Client: The target is a Clostridia protein containing a ribosomal protein eL8/eL30/eS12/Gadd45 domain.

Target sequence: MKNKFLAMLGFAQKSGNVINGDELVEKALYRGKISLVIISEDASKAIIKKYSFKCNELGIRCIISFDREILSGAIGKNNRTLYGIKNKKFSRELIKIYDSNGDS

Starting minibinder: SIRALLRDLEDVVEDLRIILANADNDKPLIELVIEQGDEYLQKSREEFARLIAEGEGEEAHEGAVERIKELLEALKEIIEMFKALN

Predicted complex (target, then binder):
Amino acid sequence: MKNKFLAMLGFAQKSGNVINGDELVEKALYRGKISLVIISEDASKAIIKKYSFKCNELGIRCIISFDREILSGAIGKNNRTLYGIKNKKFSRELIKIYDSNGDS
Amino acid sequence: SIRALLRDLEDVVEDLRIILANADNDKPLIELVIEQGDEYLQKSREEFARLIAEGEGEEAHEGAVERIKELLEALKEIIEMFKALN
């Protein structure tokens, strides 16, 4: 069964609401353009630590979940571990889906 | 053609409005998808009209064609998901 979160992440990518990659996500975070950060569970410890800290400082939700194959596949790319969601309403809906599925 | 693709996108967004009207679940999520589709249509029509008025070559349209096709595929997938959940 297709995961609702992943389907919506794919749509967010195709509608231009996703940024991926360390450099682009970092720049967009500092410019206040990102409302949600998603990191694969198998990202490097350095990446997870860096963005967990930055998101906490900025009051931005950080979701660490799924492996990189699952997340990359959802957006039609390969080997991507870090994602920034630009749209506040889209971010809110993604968070609602994630939290409602009993993620923990 | 871009014109045909934009009509296809409009039709898919109309399908979503019908799904919303009959949905028991996920109304805010369906509304978000419709809103994103409507916004994309508006921007694409304005860009297409400007390109035609400026006499831009076929190469200027090719990126837009690919992006619209990708969005259509994503929307059709989302529609199937909403149908399965309702």

Consultant: Every structure and binding outcome here is predicted rather than measured.

Client: What do R7→S and D11→M do? Neither original residue, in binder helix 1, keeps contact with the target.

Consultant: Predicted binding is essentially unchanged. The replacements make no lasting contact either, which probably explains it. The starting design remains the parent, the one we build on.

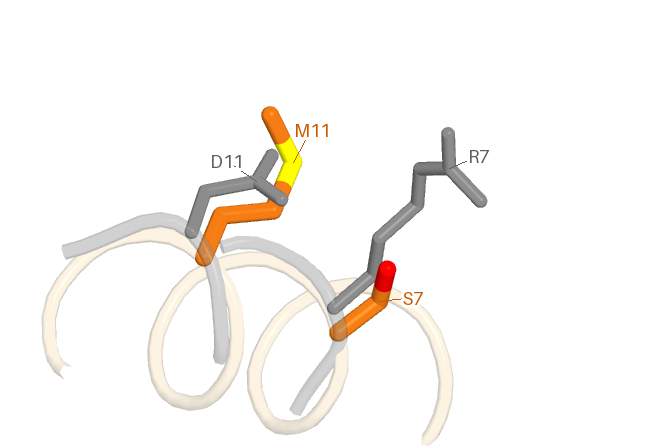
R7→S and D11→M, with old side chains gray and new ones orange; target residues, blue in these close-ups, are too distant to appear. Each close-up shows one of several predicted models, with close polar atoms joined by dashes; some don't hold up in repeat predictions, and the text doesn't count them.

Client: How about D26→N, L29→Y and L71→H? Binder D26, in a loop, pairs with target K4. L29, in helix 2, rests against target K4, M8, E93 and I97, and L71, in helix 3, against target F11, K14 and S15.

Consultant: Predicted binding is much weaker, with no reliable placement of the binder. Removing a charge and altering two packed leucines may be too disruptive together.

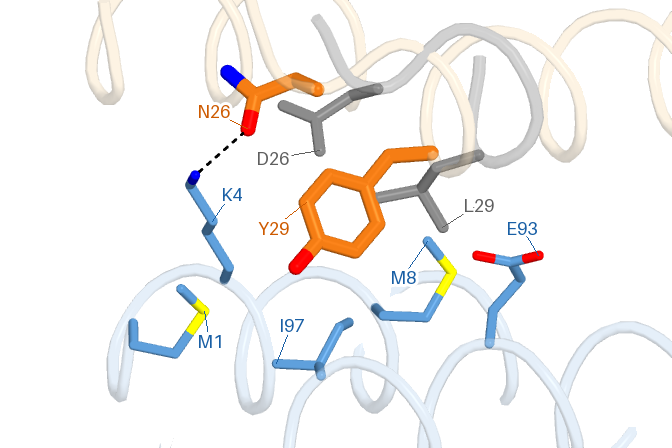
L29→Y and D26→N beside target K4, M8, E93 and I97.

Client: And P28→A, E35→R and E70→T? Binder P28 grazes target E93 and K96, E35 forms a salt bridge with target K89, and E70 lies against target K14.

Consultant: The modelled interface deteriorates. Binder R35 puts positive charge near target K89, and binder I78 loses target F11. Either could contribute, despite a new salt bridge from binder E77 to target K14.

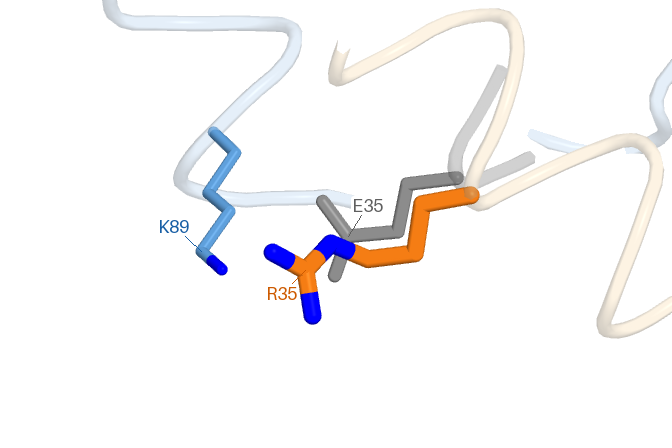
E35→R beside target K89.

Client: What about L71→D with L75→W? Both leucines meet target F11, and L71 also reaches target K14 and S15.

Consultant: This is predicted to weaken binding greatly. Binder W75 keeps target F11, but D71 only brushes target K14. A carboxylate probably suits this aromatic surface poorly, though tryptophan's bulk could also matter.

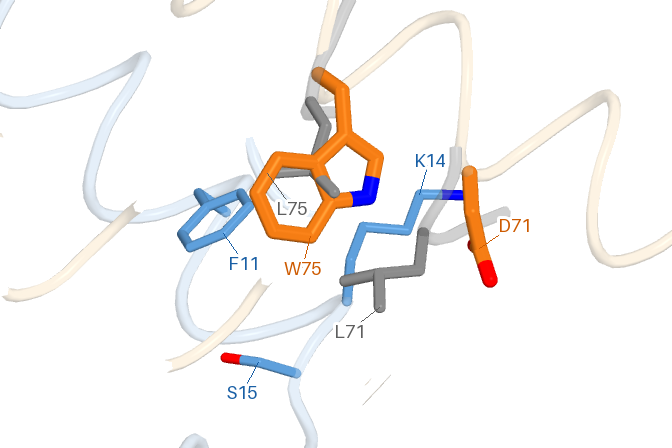
L71→D and L75→W beside target F11, K14 and S15.

Client: Suppose we combine L29→K, Q36→L and L71→A. Besides those packed leucines, this replaces binder Q36, which touches target F11 and F90 and hydrogen-bonds to target N17.

Consultant: The design is predicted to bind far worse and finds no dependable pose. Plausibly, lysine brings charge to a partly oily patch while leucine cannot supply glutamine's hydrogen bond.

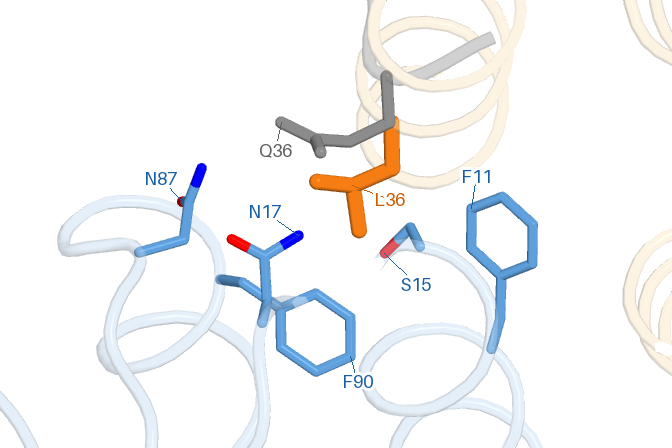
Q36→L beside target F11, N17 and F90.

Client: What happens with Q42→A and L71→V? Binder Q42, in helix 2, has no lasting target contact, while L71 covers target F11, K14 and S15.

Consultant: Predicted binding is stronger, and this becomes the parent. Binder V71 touches only target K14, and A42 stays clear of the target, so the contacts don't explain the gain. Alanine may favor the helix, but neither substitution can be credited alone.

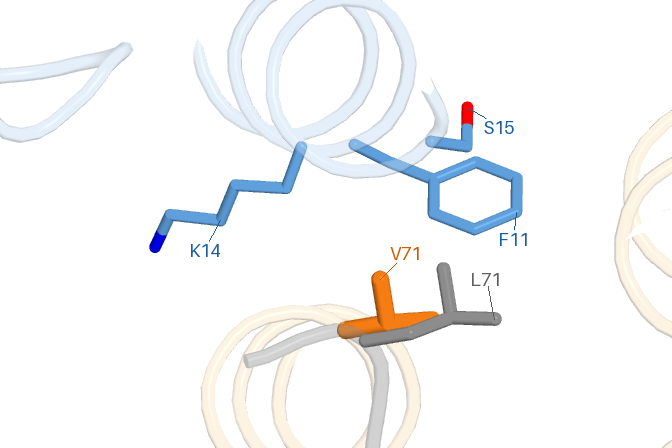
L71→V beside target F11, K14 and S15.

Client: Then G37→N, Y40→G and V71→Y? Binder G37 skims target F11, Y40 leans on target S15, and V71 meets target K14.

Consultant: The modelled interface deteriorates sharply. Binder Y71 reaches target F11, K14 and S15, but G40 loses contact. Glycine may also loosen helix 2, so broader contact at position 71 need not compensate.

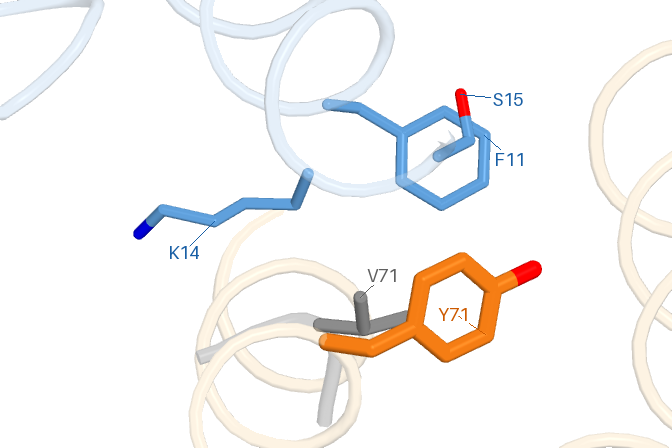
V71→Y beside target F11, K14 and S15.

Client: How do L29→R and E35→W fare? They replace the leucine by target M8 and I97 and the glutamate paired with target K89.

Consultant: They are predicted to be very damaging, and the binder's position becomes uncertain. Charge beside nonpolar residues is a plausible cause, as is losing the salt bridge.

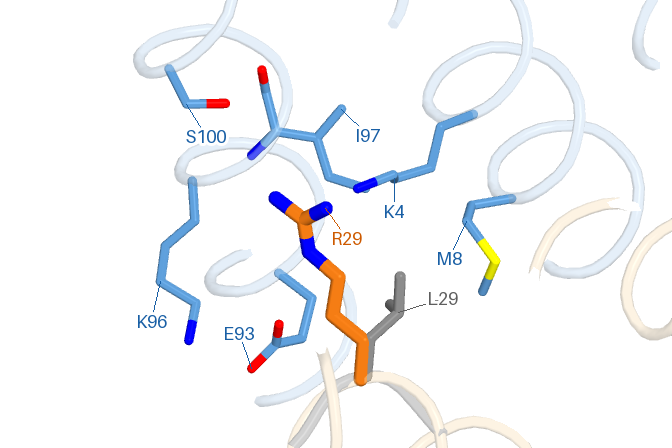
L29→R laid onto the parent's pose, near target K4, M8, E93 and I97.

Client: What of D11→M, K43→R and E62→P? These lie in binder helix 1, helix 2 and a loop, all without lasting target contact.

Consultant: They are predicted to strengthen binding greatly, giving a new parent. The pose shifts and helix 1 engages: binder M11 meets target K14 and G76, D8 pairs with target K14, and V12 touches target F11. Binder R43 hydrogen-bonds to the backbone of target S15, while P62 makes no contact. Binder D26 and L29 draw away from target K4, and L29 from M8. The added helix probably outweighs those losses. D11→M was neutral alongside R7→S, so any benefit from it seems to depend on context.

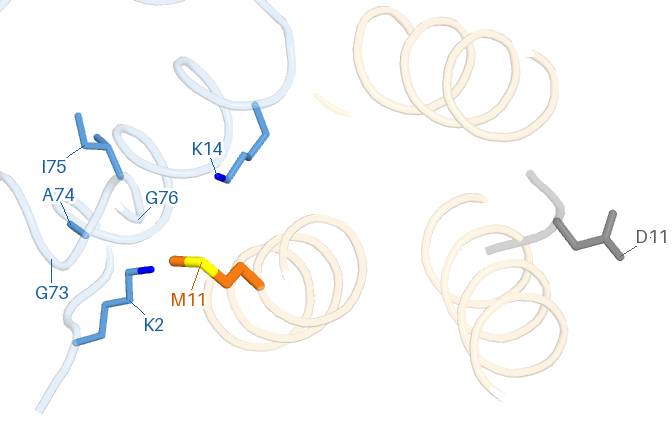
D11→M near target K14 and G76, with the old binder laid onto the new pose.

Client: And L32→K with R43→Y? Binder L32 sits against target K89, F90 and E93, and R43 bonds to target S15.

Consultant: Predicted binding is far weaker. Binder K32 keeps target F90 and hydrogen-bonds to target N87, but Y43 loses contact and binder E35 loses its salt bridge. Lysine may be unwelcome beside target K89, and tyrosine apparently cannot stand in for arginine.

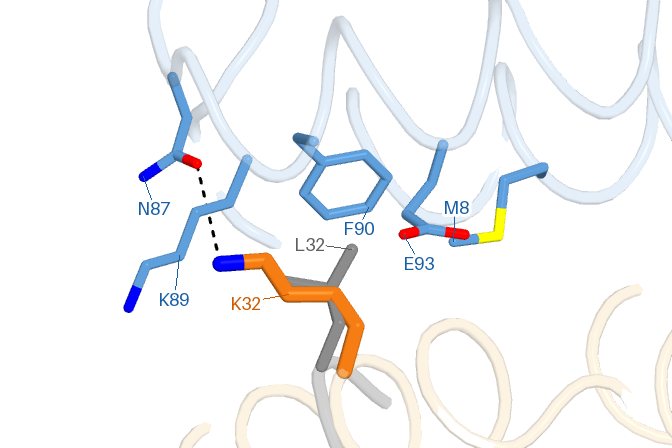
L32→K beside target N87, K89, F90 and E93.

Client: What about V12→A, L16→G and L32→F? Binder V12 and L16 both touch target F11, V12 also meets target K14, and L32 adjoins target F90.

Consultant: The design is predicted to bind much worse. Both shortened residues largely release target F11. Binder F32 retains leucine's partners, but the salt bridges from binder D8 and E35 disappear. Uncovering the target's aromatic ring is a likely cost.

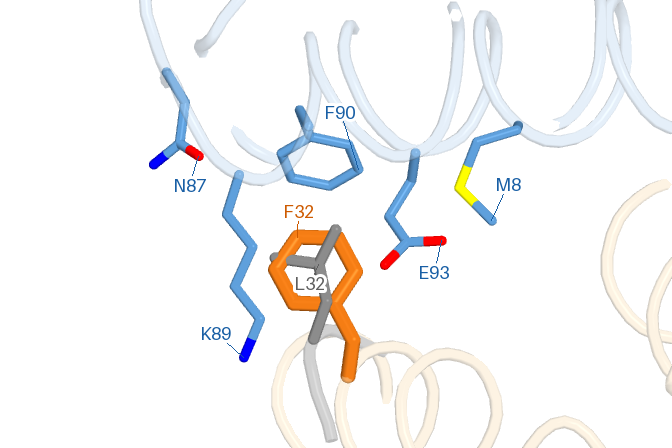
L32→F beside target K89, F90 and E93.

Client: How about V12→P, I18→L and V33→I? Binder V12 and V33 contact target F11, and I18 touches target K2 and A7.

Consultant: These are predicted to weaken binding. Binder L18 adds target N3 and K4, and I33 adds target M8, but P12 loses target F11. Proline, lacking a backbone hydrogen-bond donor, may also distort helix 1.

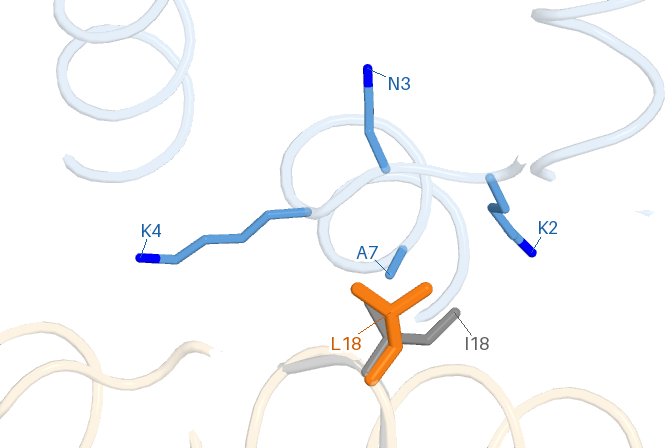
I18→L beside target K2, N3, K4 and A7.

Client: And I18→L with P28→V and E35→R? Binder I18 meets target K2 and A7, P28 grazes target E93 and K96, and E35 pairs with target K89.

Consultant: The combination is predicted to be tolerated, with no clear gain, so the parent stays. Binder L18 touches target N3, K4 and A7, V28 meets target E93, and D24 pairs with target K4. These may offset placing R35 near target K89, whose salt bridge appears dispensable here.

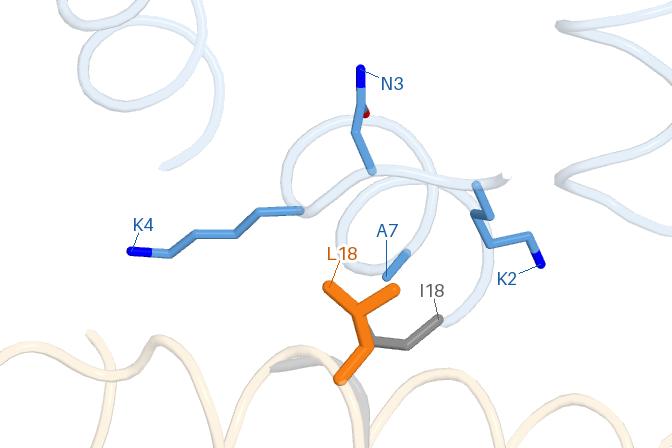
I18→L near target K2, N3, K4 and A7.

Client: What do D8→N, L29→Y and L32→I do? Binder D8 pairs with target K14, L29 now just brushes target K4, E93 and I97, and L32 contacts target K89, F90 and E93.

Consultant: The modelled interface deteriorates greatly. Binder Y29 hydrogen-bonds to the backbone of target K4 and M8, and I32 trades target K89 for M8. But the pose shifts, and binder N8, M11 and V12 lose contacts. Neutralizing position 8 or enlarging position 29 may dislodge helix 1.

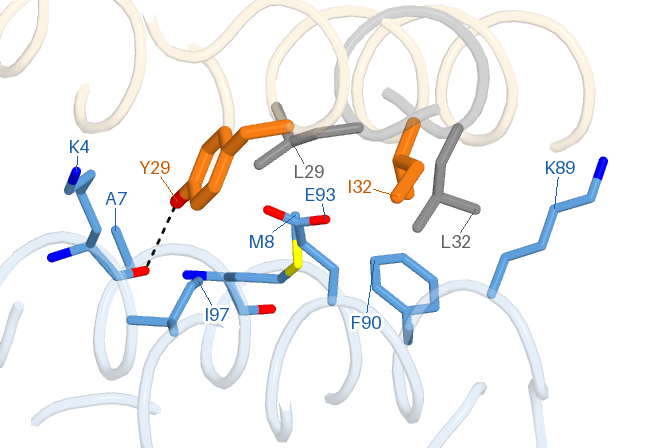
L32→I and L29→Y beside target K4, M8, F90 and E93.

Client: Consider R43→K, P62→K and V71→L. Binder R43 bonds to target S15, while P62 and V71 have no lasting contact in this parent.

Consultant: Predicted binding is much weaker. Binder L71 regains target F11, K14 and S15, neither lysine holds the target, and binder D8 loses target K14. The pose moves back toward the starting contacts, suggesting that leucine competes with helix 1, though the missing arginine could matter too.

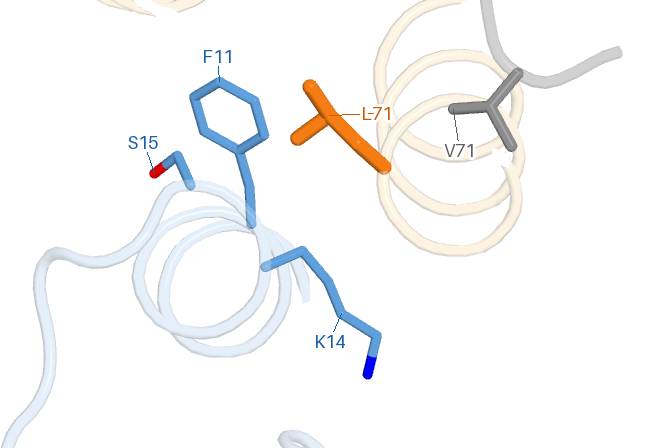
V71→L near target F11, K14 and S15, with the old binder laid onto the new pose.

Client: What about D8→Y, I19→M and L29→Y? Binder D8 pairs with target K14, I19 rests on target A7 and M8, and L29 skims target K4, E93 and I97.

Consultant: They are predicted to be severely damaging. Binder Y29 again bonds to the target backbone, but the pose shifts and Y8 and M19 lose contact. As before, tyrosine's local gains seem not to repay the loss of helix 1 contacts.

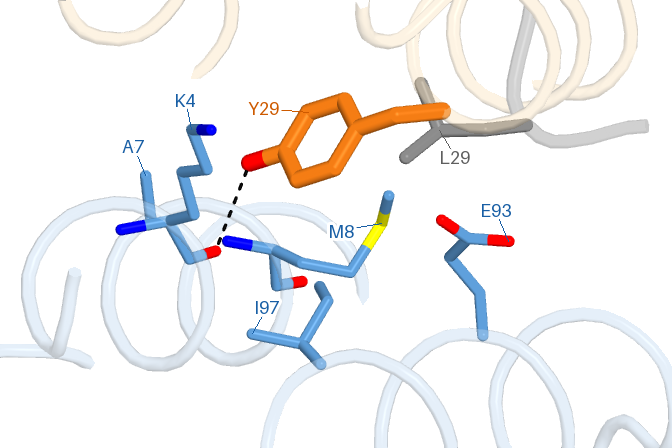
L29→Y beside target K4, M8, E93 and I97.

Client: And D15→Q with I19→F? Binder D15 forms a salt bridge with target K2 and touches target A7; I19 meets target A7 and M8.

Consultant: The design is predicted to bind worse. Both replacements reach target F11, Q15 through a backbone hydrogen bond as well. However, the salt bridge goes, as does binder N22's backbone bond to target K4. The larger side chains may unsettle helix 1.

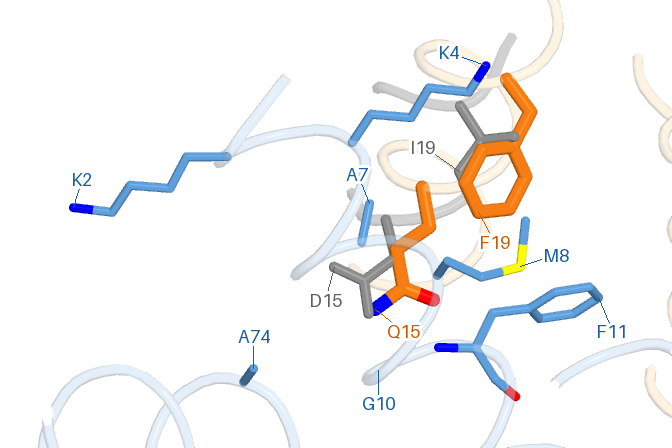
D15→Q and I19→F beside target K2, A7, M8 and F11.

Client: How do L32→K and V33→S fare? Binder L32 lies against target K89, F90 and E93, and V33 against target F11.

Consultant: The pair is predicted to weaken binding substantially. Binder K32 keeps target K89 and F90, S33 only grazes target M8 and F11, and binder E35 again loses its salt bridge. Polar replacements probably suit these aromatic neighbors poorly.

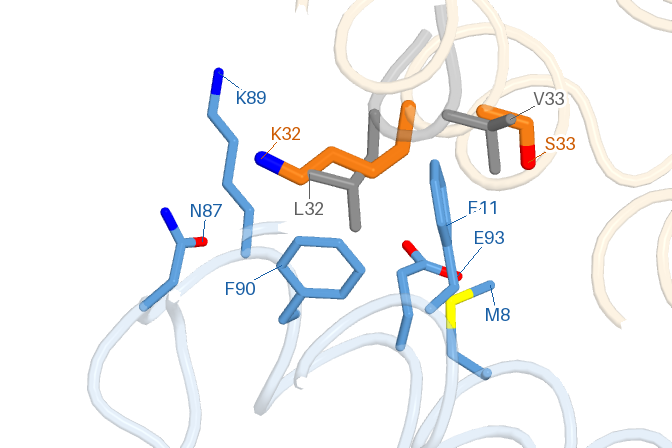
L32→K and V33→S beside target M8, F11, K89 and F90.

Client: Which design comes out best, and what does this target want?

Consultant: The one carrying D11→M, Q42→A, K43→R, E62→P and L71→V, which is predicted to bind far better than the start, with a confidently modelled interface.

Final sequence: SIRALLRDLEMVVEDLRIILANADNDKPLIELVIEQGDEYLARSREEFARLIAEGEGEEAHPGAVERIKEVLEALKEIIEMFKALN

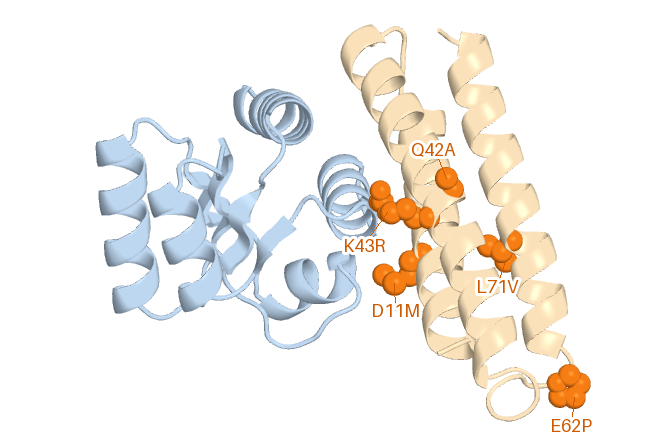
The final complex, with the target pale blue, the binder pale orange and side chains differing from the start as orange spheres.

Consultant: The predictions favor binder helices 1 and 2 engaging together. Aliphatic side chains cover the target's nonpolar patches: binder V12, L16 and V33 on target F11, I19 on target A7 and M8, L32 on target F90, and M11 by target G76.

Around these, they favor acids facing the target's lysines: binder D8 with K14, D15 with K2, D26 with K96 and, less critically, E35 with K89. Binder Q36 and R43 supply hydrogen bonds to target N17 and the S15 backbone.

They disfavor glycine or proline at the helical contacts, polar residues at binder positions 32 and 33, tyrosine or positive charge at 29, and anything bulkier than valine at 71. Because substitutions came in groups, these preferences are inferences, and extra local contacts often accompany weaker predicted binding when helix 1 loses its hold.